# Designing a minibinder against a bacterial DUF427 protein

A tryptophan sits in a loop of the target, a bacterial DUF427 domain-containing protein, near strands bearing acidic and hydrophobic side chains. A 74-residue minibinder is modelled against this surface. All structures and binding effects described here are computed, and none has been measured.

Target sequence: MSSIMIKMKYDDSVLLQAGDSQIQVIEGNYYVHPDLINLDRFEVSDRIYNCPVKGKCLWVDLNTELGWINDICWVYPQPKEAYQHIAGWFGFYPSHKNYKIKGHL

Starting binder: QPRRPGRLSLRRVLERVLRERYRRIEAAKAAGDEAELRRLLSGASPKDLRMIELMERADRAAGRPPGESARRAQ

That tryptophan, target W68, meets the binder's N-terminal loop, whose arginines pair with target E43 and D61. Binder helix 1 covers a hydrophobic patch that includes target L39, F42, V44 and F90.

Below, target residues are labelled as such, and all others belong to the binder. Each design is built from and compared with the template, the best design so far, initially the starting binder.

## The N-terminal loop and the acidic strands

Combining P2V, R3E and R4A in the N-terminal loop is predicted to impair binding severely. In the template, P2 makes a backbone hydrogen bond to target W68, R3 forms a salt bridge with target E43, and R4 pairs with target E43 and D61. The variant cannot be placed reliably, plausibly because positive charge is removed or reversed beside an acidic surface.

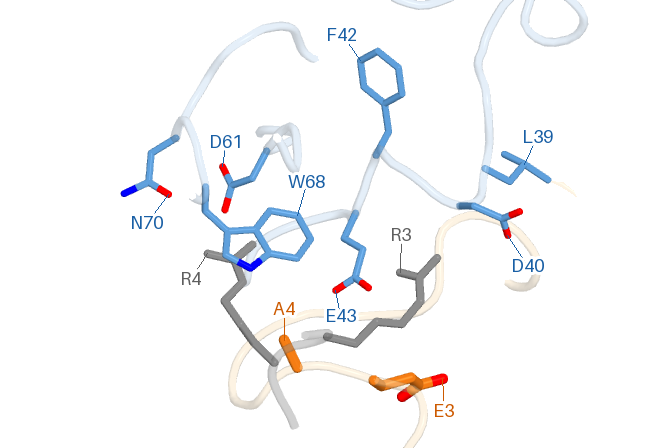
R4A and R3E near target E43, D61 and W68, with old side chains gray, new ones orange and target residues blue. These views use one predicted model apiece and draw its polar contacts as dashes; the text counts only contacts that most of the models share.

R3Q and R7A in the loop, with K47L in helix 3, are predicted to impair binding greatly. Neutral side chains cannot supply the salt bridges of R3 to target E43, R7 to target E43 and D61, or K47 to target D35. No dependable pose emerges, and these losses cannot be weighed separately.

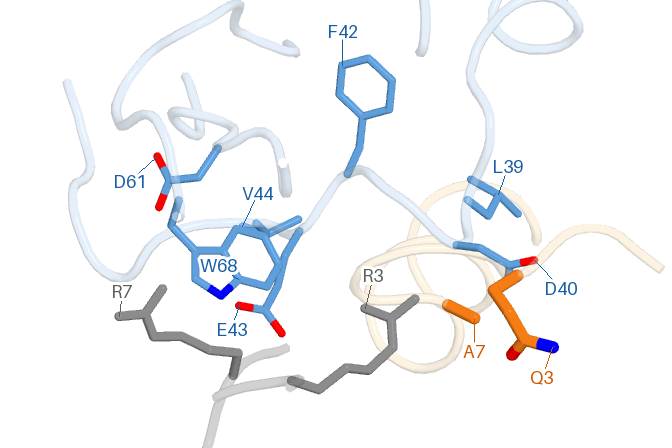
R3Q and R7A, laid onto the template's pose, near target E43, D61 and W68.

With R3K and R4E, the prediction is impaired binding. Neither new residue holds a steady contact, and R7 loses its salt bridge to target E43, although it now reaches target W68 and N70. Glutamate is probably repelled by the target's acids, while lysine keeps arginine's charge but lacks its broad hydrogen-bonding group.

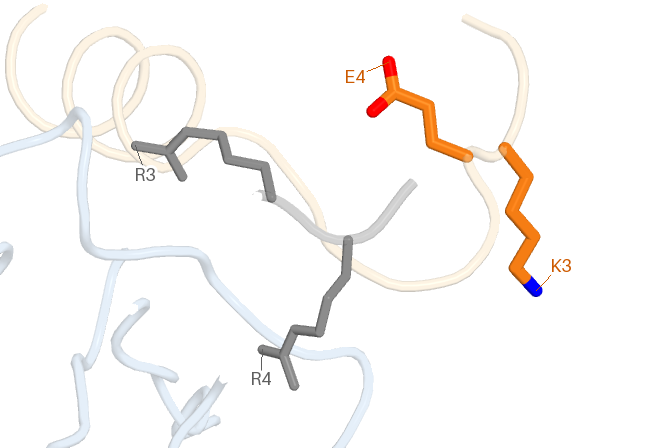
R3K and R4E, with the old binder laid onto the new pose.

## Helix 1 and the loop leading into it

A design carrying L10E in helix 1, E36K in helix 2 and S45A in the following loop is predicted to impair binding sharply. The template's L10 nestles among target L39, F42, V44 and F90, and S45 rests on target H33. E36K would relieve a like-charge encounter with target E81, yet the variant finds no convincing pose. The likeliest cause is the cost of stripping water from a carboxylate at position 10 in hydrophobic surroundings.

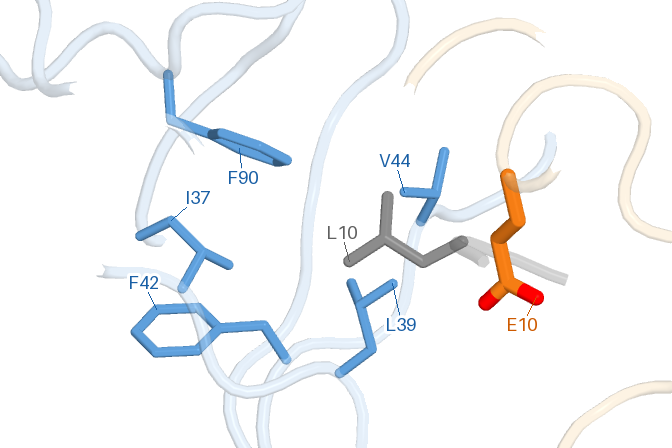
L10E among target L39, F42, V44 and F90.

The helix 1 substitutions L10F, L14W and E20R are together predicted to impair binding severely. L10 occupies the hydrophobic patch, L14 lies against target P34, G88 and F90, and E20 only grazes target Q78. Aromatic rings may be too bulky for spaces that suit leucine, though the variant's placement is too uncertain to confirm this.

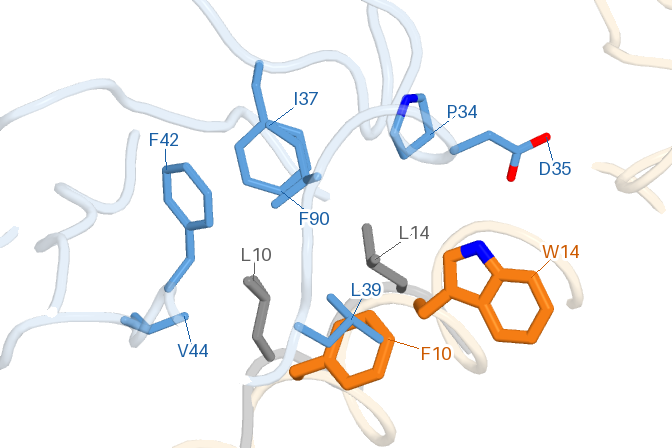
L10F and L14W, laid onto the template's pose, near target P34, L39, F42 and F90.

Pairing P2Q with R4A in the loop is predicted to impair binding. Both positions let go of target W68, and the salt bridges from position 4 disappear. Neighbouring Q1 also loses its hydrogen bond to target N63, and R3 those to the backbone of target L39 and D40. The rigid proline, the anchored arginine or both may therefore position the surrounding loop.

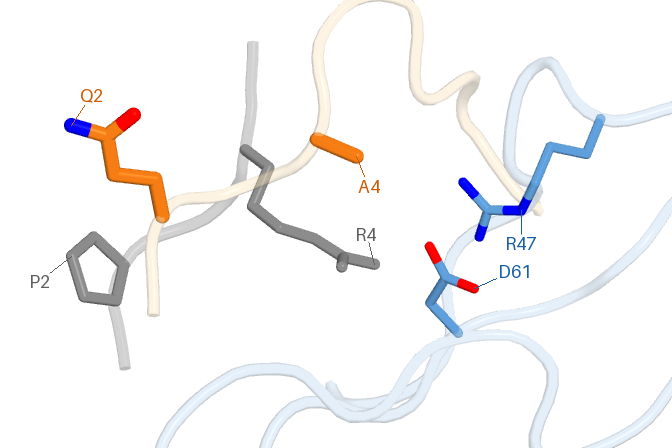
R4A and P2Q, with the old binder laid onto the new pose, near target R47 and D61.

V17M and A30R, both in helix 1, are predicted to improve binding greatly. Valine contacts target P77, A87 and G88, whereas methionine lies against target P77 and Q78 and makes a backbone hydrogen bond to the latter. The binder shifts: R3 releases the backbone of target L39 and D40, R4 hydrogen-bonds to target N70, and L8 and L10 pair backbone to backbone with target V44 and F42, respectively. Position 30 has no stable contact in either form, so the longer, flexible methionine is the likelier cause, although it is not tested alone. This design becomes the template.

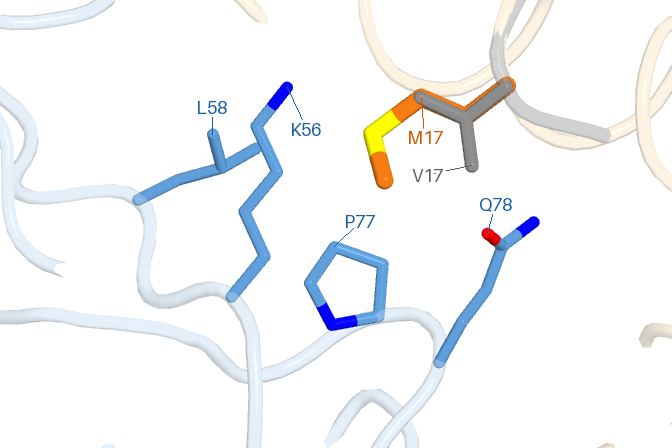
V17M, with the old binder laid onto the new pose, near target L58, P77 and Q78.

For R3S in the loop with R11E in helix 1, the prediction is strongly impaired binding. Serine gives up the salt bridge to target E43. Position 11 still leans on target L39 but no longer pairs with target D40, suggesting that packing alone cannot replace complementary charge.

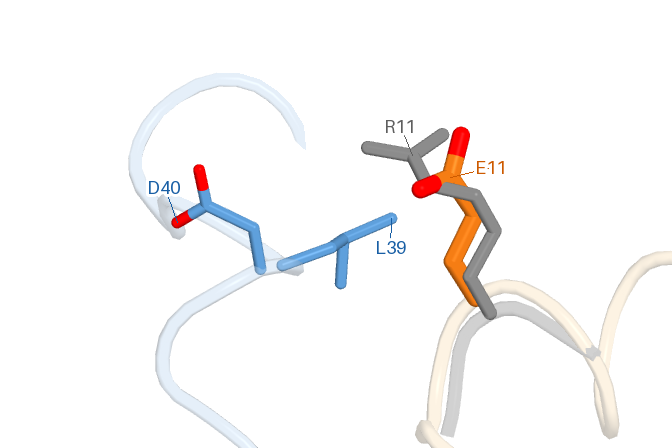
R11E beside target L39 and D40.

R4K in the loop, L18H in helix 1 and S42K in helix 2 are predicted to impair binding heavily. R4 engages target E43, D61, W68 and N70, while L18 skims target Q78 and S42 touches target E81. Lysine may be unable to reproduce the network around arginine's flat guanidinium group, but without a trustworthy pose the other substitutions remain suspects.

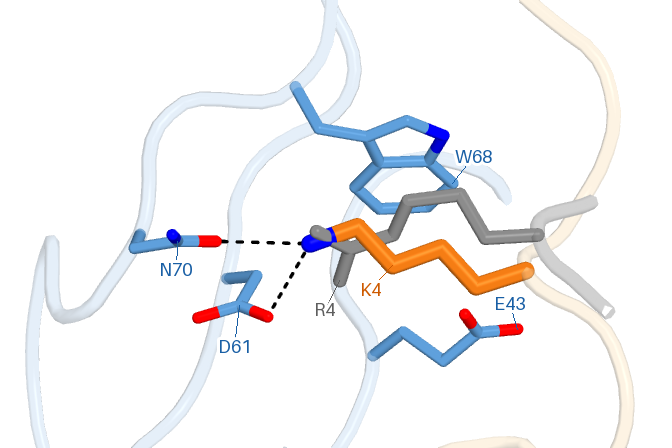
R4K near target E43, D61, W68 and N70.

## The target's Q78 loop and the adjoining hydrophobic patch

S9T just before helix 1, E26R within it and A44L just after helix 2 are predicted to improve binding. Where alanine had no lasting contact, L44 packs against target Q78 and makes a backbone hydrogen bond to target Q84. V13 and M17 also gain contact with target L58. Position 9 still only brushes the target and position 26 stays unengaged, so leucine's greater reach is the most plausible explanation. All three substitutions enter the template.

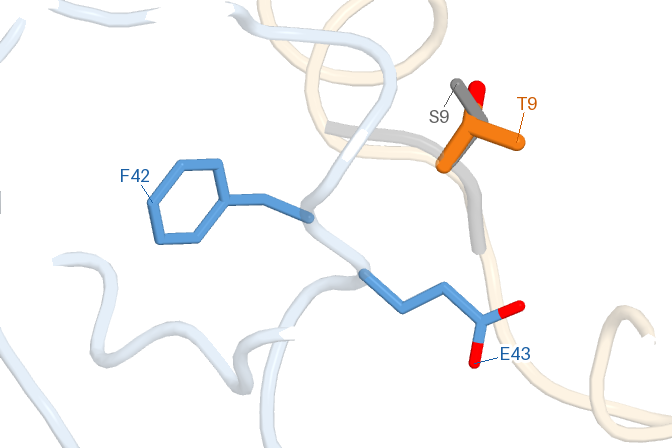
S9T beside target F42 and E43.

Introducing M17V in helix 1, G43Q in helix 2 and P65G in a later loop is predicted to impair binding greatly. Valine returns to target P77, A87 and G88, giving up methionine's hold on target L58 and Q78. The pose moves, Q43 meets target H85, and R7 loses its salt bridge to target D46. Position 65 has no steady contact either way. This supports a role for methionine without isolating it.

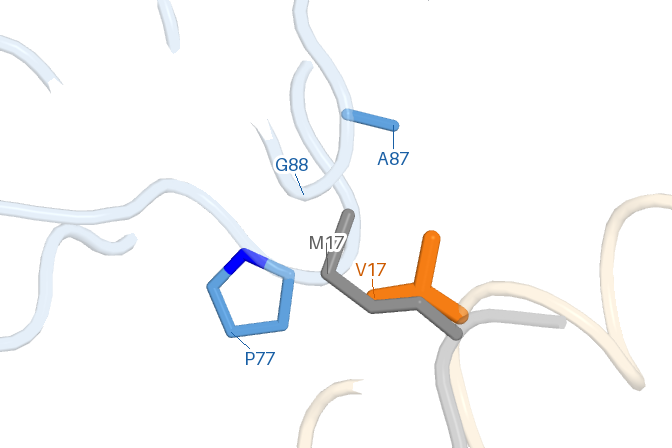
M17V, with the old binder laid onto the new pose, near target P77, A87 and G88.

L10F with V13I in helix 1 is predicted to impair binding severely. In the template, L10 fits among target L39, F42, V44, V60 and F90, and V13 lies on target V44 and L58. Both replacements are hydrophobic but larger, and no reliable pose results. Crowding would fit both designs containing L10F.

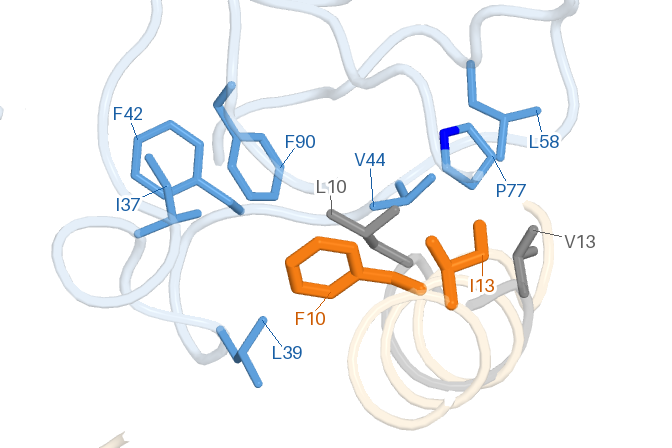
L10F and V13I near target L39, F42, V44, L58 and F90.

Predicted binding is greatly impaired by L8Y in the loop, M17Y in helix 1 and G43P in helix 2. The template has L8 pairing with the backbone of target V44, M17 against target L58, P77 and Q78, and G43 lightly meeting the target's Q78 loop. The variant's position is unresolved. A rigid ring may not fit where methionine does, and proline could distort the end of helix 2.

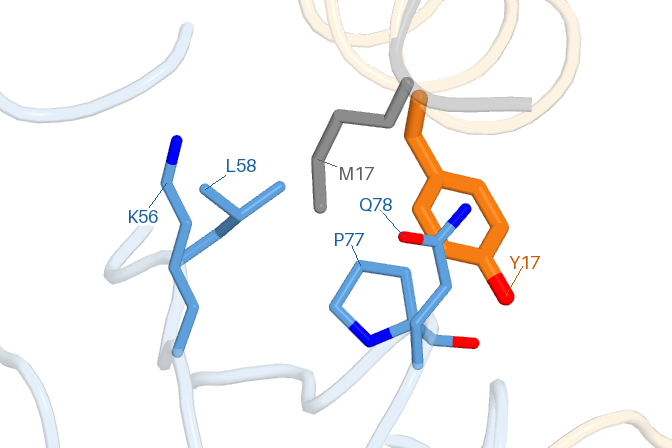
M17Y, laid onto the template's pose, near target K56, L58, P77 and Q78.

R12E in helix 1 and G43S in helix 2 are predicted to improve binding. Serine turns glycine's glancing approach into packing against target Q78, and nearby L41 gains a backbone hydrogen bond to target Q84. A small side chain seems to suit this spot. Position 12 makes no steady contact before or after, though an indirect effect is possible. Both substitutions join the template.

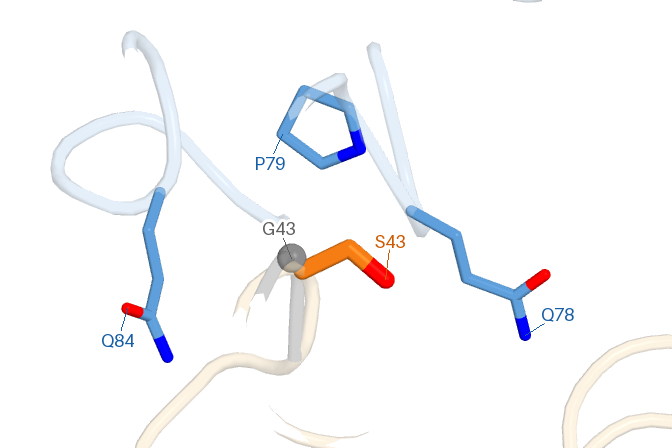
G43S beside target Q78, P79 and Q84.

Together, L41M in helix 2 and L44H in the following loop are predicted to impair binding sharply. Histidine still touches target Q78, but positions 41, 42 and 44 lose their backbone hydrogen bonds to target Q84. S42 also leaves target E81, and S43 leaves target Q78. One or both leucines probably help hold this stretch of backbone in place.

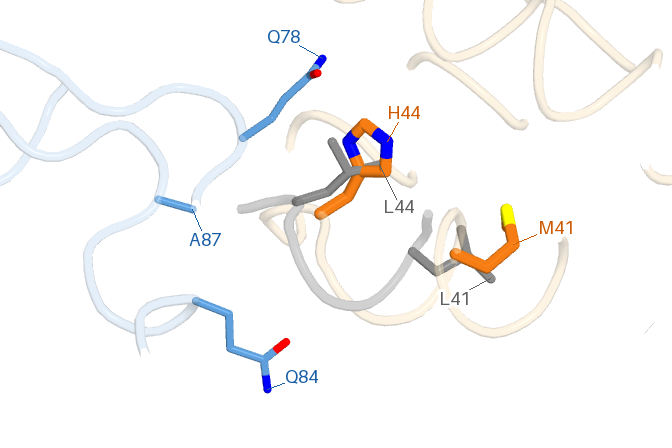
L44H and L41M near target Q78, Q84 and A87.

## The strand edge at target V44

The loop substitutions R3Y and L8I are predicted to impair binding. Position 3 makes only marginal contact before and after, and I8 keeps the backbone hydrogen bond with target V44. Q1 loses its packing against target W68, but otherwise the contacts explain little.

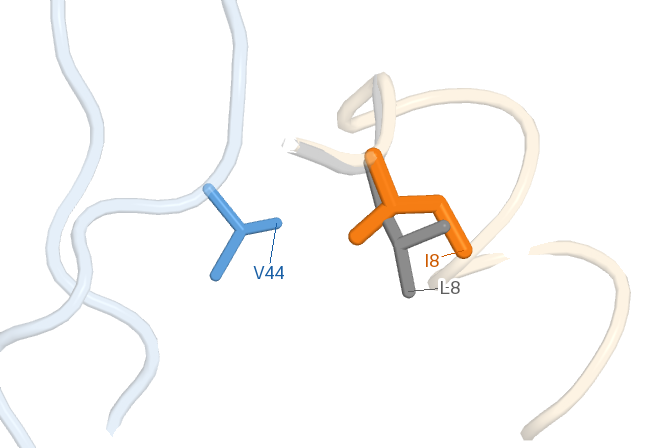
L8I beside target V44.

A design with R7K and L8N in the N-terminal loop and L44T after helix 2 is predicted to impair binding. Lysine retains the salt bridge to target D46 but loses that to target D61, and N8 preserves the backbone pairing. T44 only grazes target Q84 and A87, and neither it nor S43 now packs against target Q78. Shorter reach at positions 7 and 44 is a reasonable explanation.

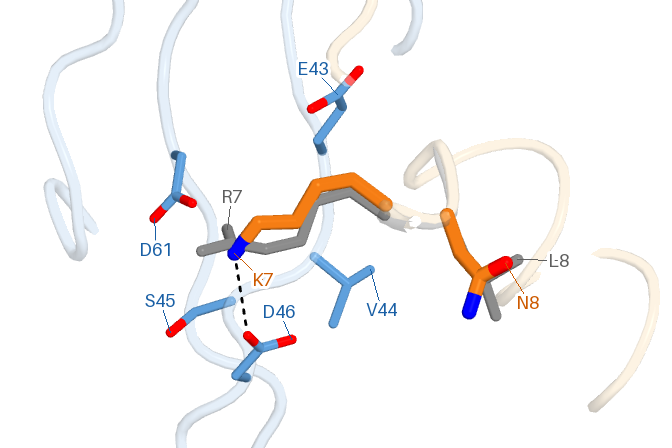
R7K and L8N near target E43, V44, D46 and D61.

## The whole interface

The best design overall carries S9T, R12E, V17M, E26R, A30R, G43S and A44L, and is predicted to bind far better than the starting binder.

Final sequence: QPRRPGRLTLREVLERMLRERYRRIRAAKRAGDEAELRRLLSSLSPKDLRMIELMERADRAAGRPPGESARRAQ

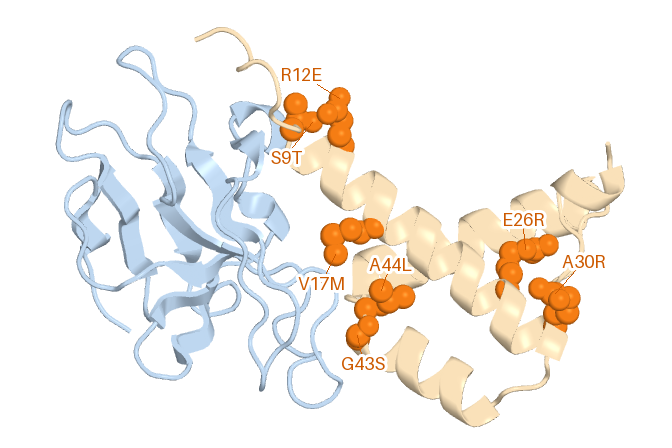
The final complex, with the target pale blue, the binder pale orange and side chains that differ from the start as orange spheres.

Because substitutions come in groups, preferences at single positions are inferences. Toward the target's acids, the predictions favor arginine: R4 for target E43 and D61, R7 for target D46 and D61, and R11 for target D40. They also favor keeping P2 beside target W68, and the backbone pairing of L8 and L10 with target V44 and F42.

Across the hydrophobic patch, the predictions favor moderately sized aliphatic side chains at L10, V13 and L14, with flexible M17 extending to target L58, P77 and Q78. At the end of helix 2, they favor a small S43 and leucines at 41 and 44, in a stretch that packs against target Q78 and hydrogen-bonds to target Q84.

The computed results argue against neutralizing or reversing the interface arginines, or assuming that lysine can replace them. They also disfavor charge at position 10, aromatic bulk at 10, 14 or 17, glutamine or proline at 43, and polar replacements for L44.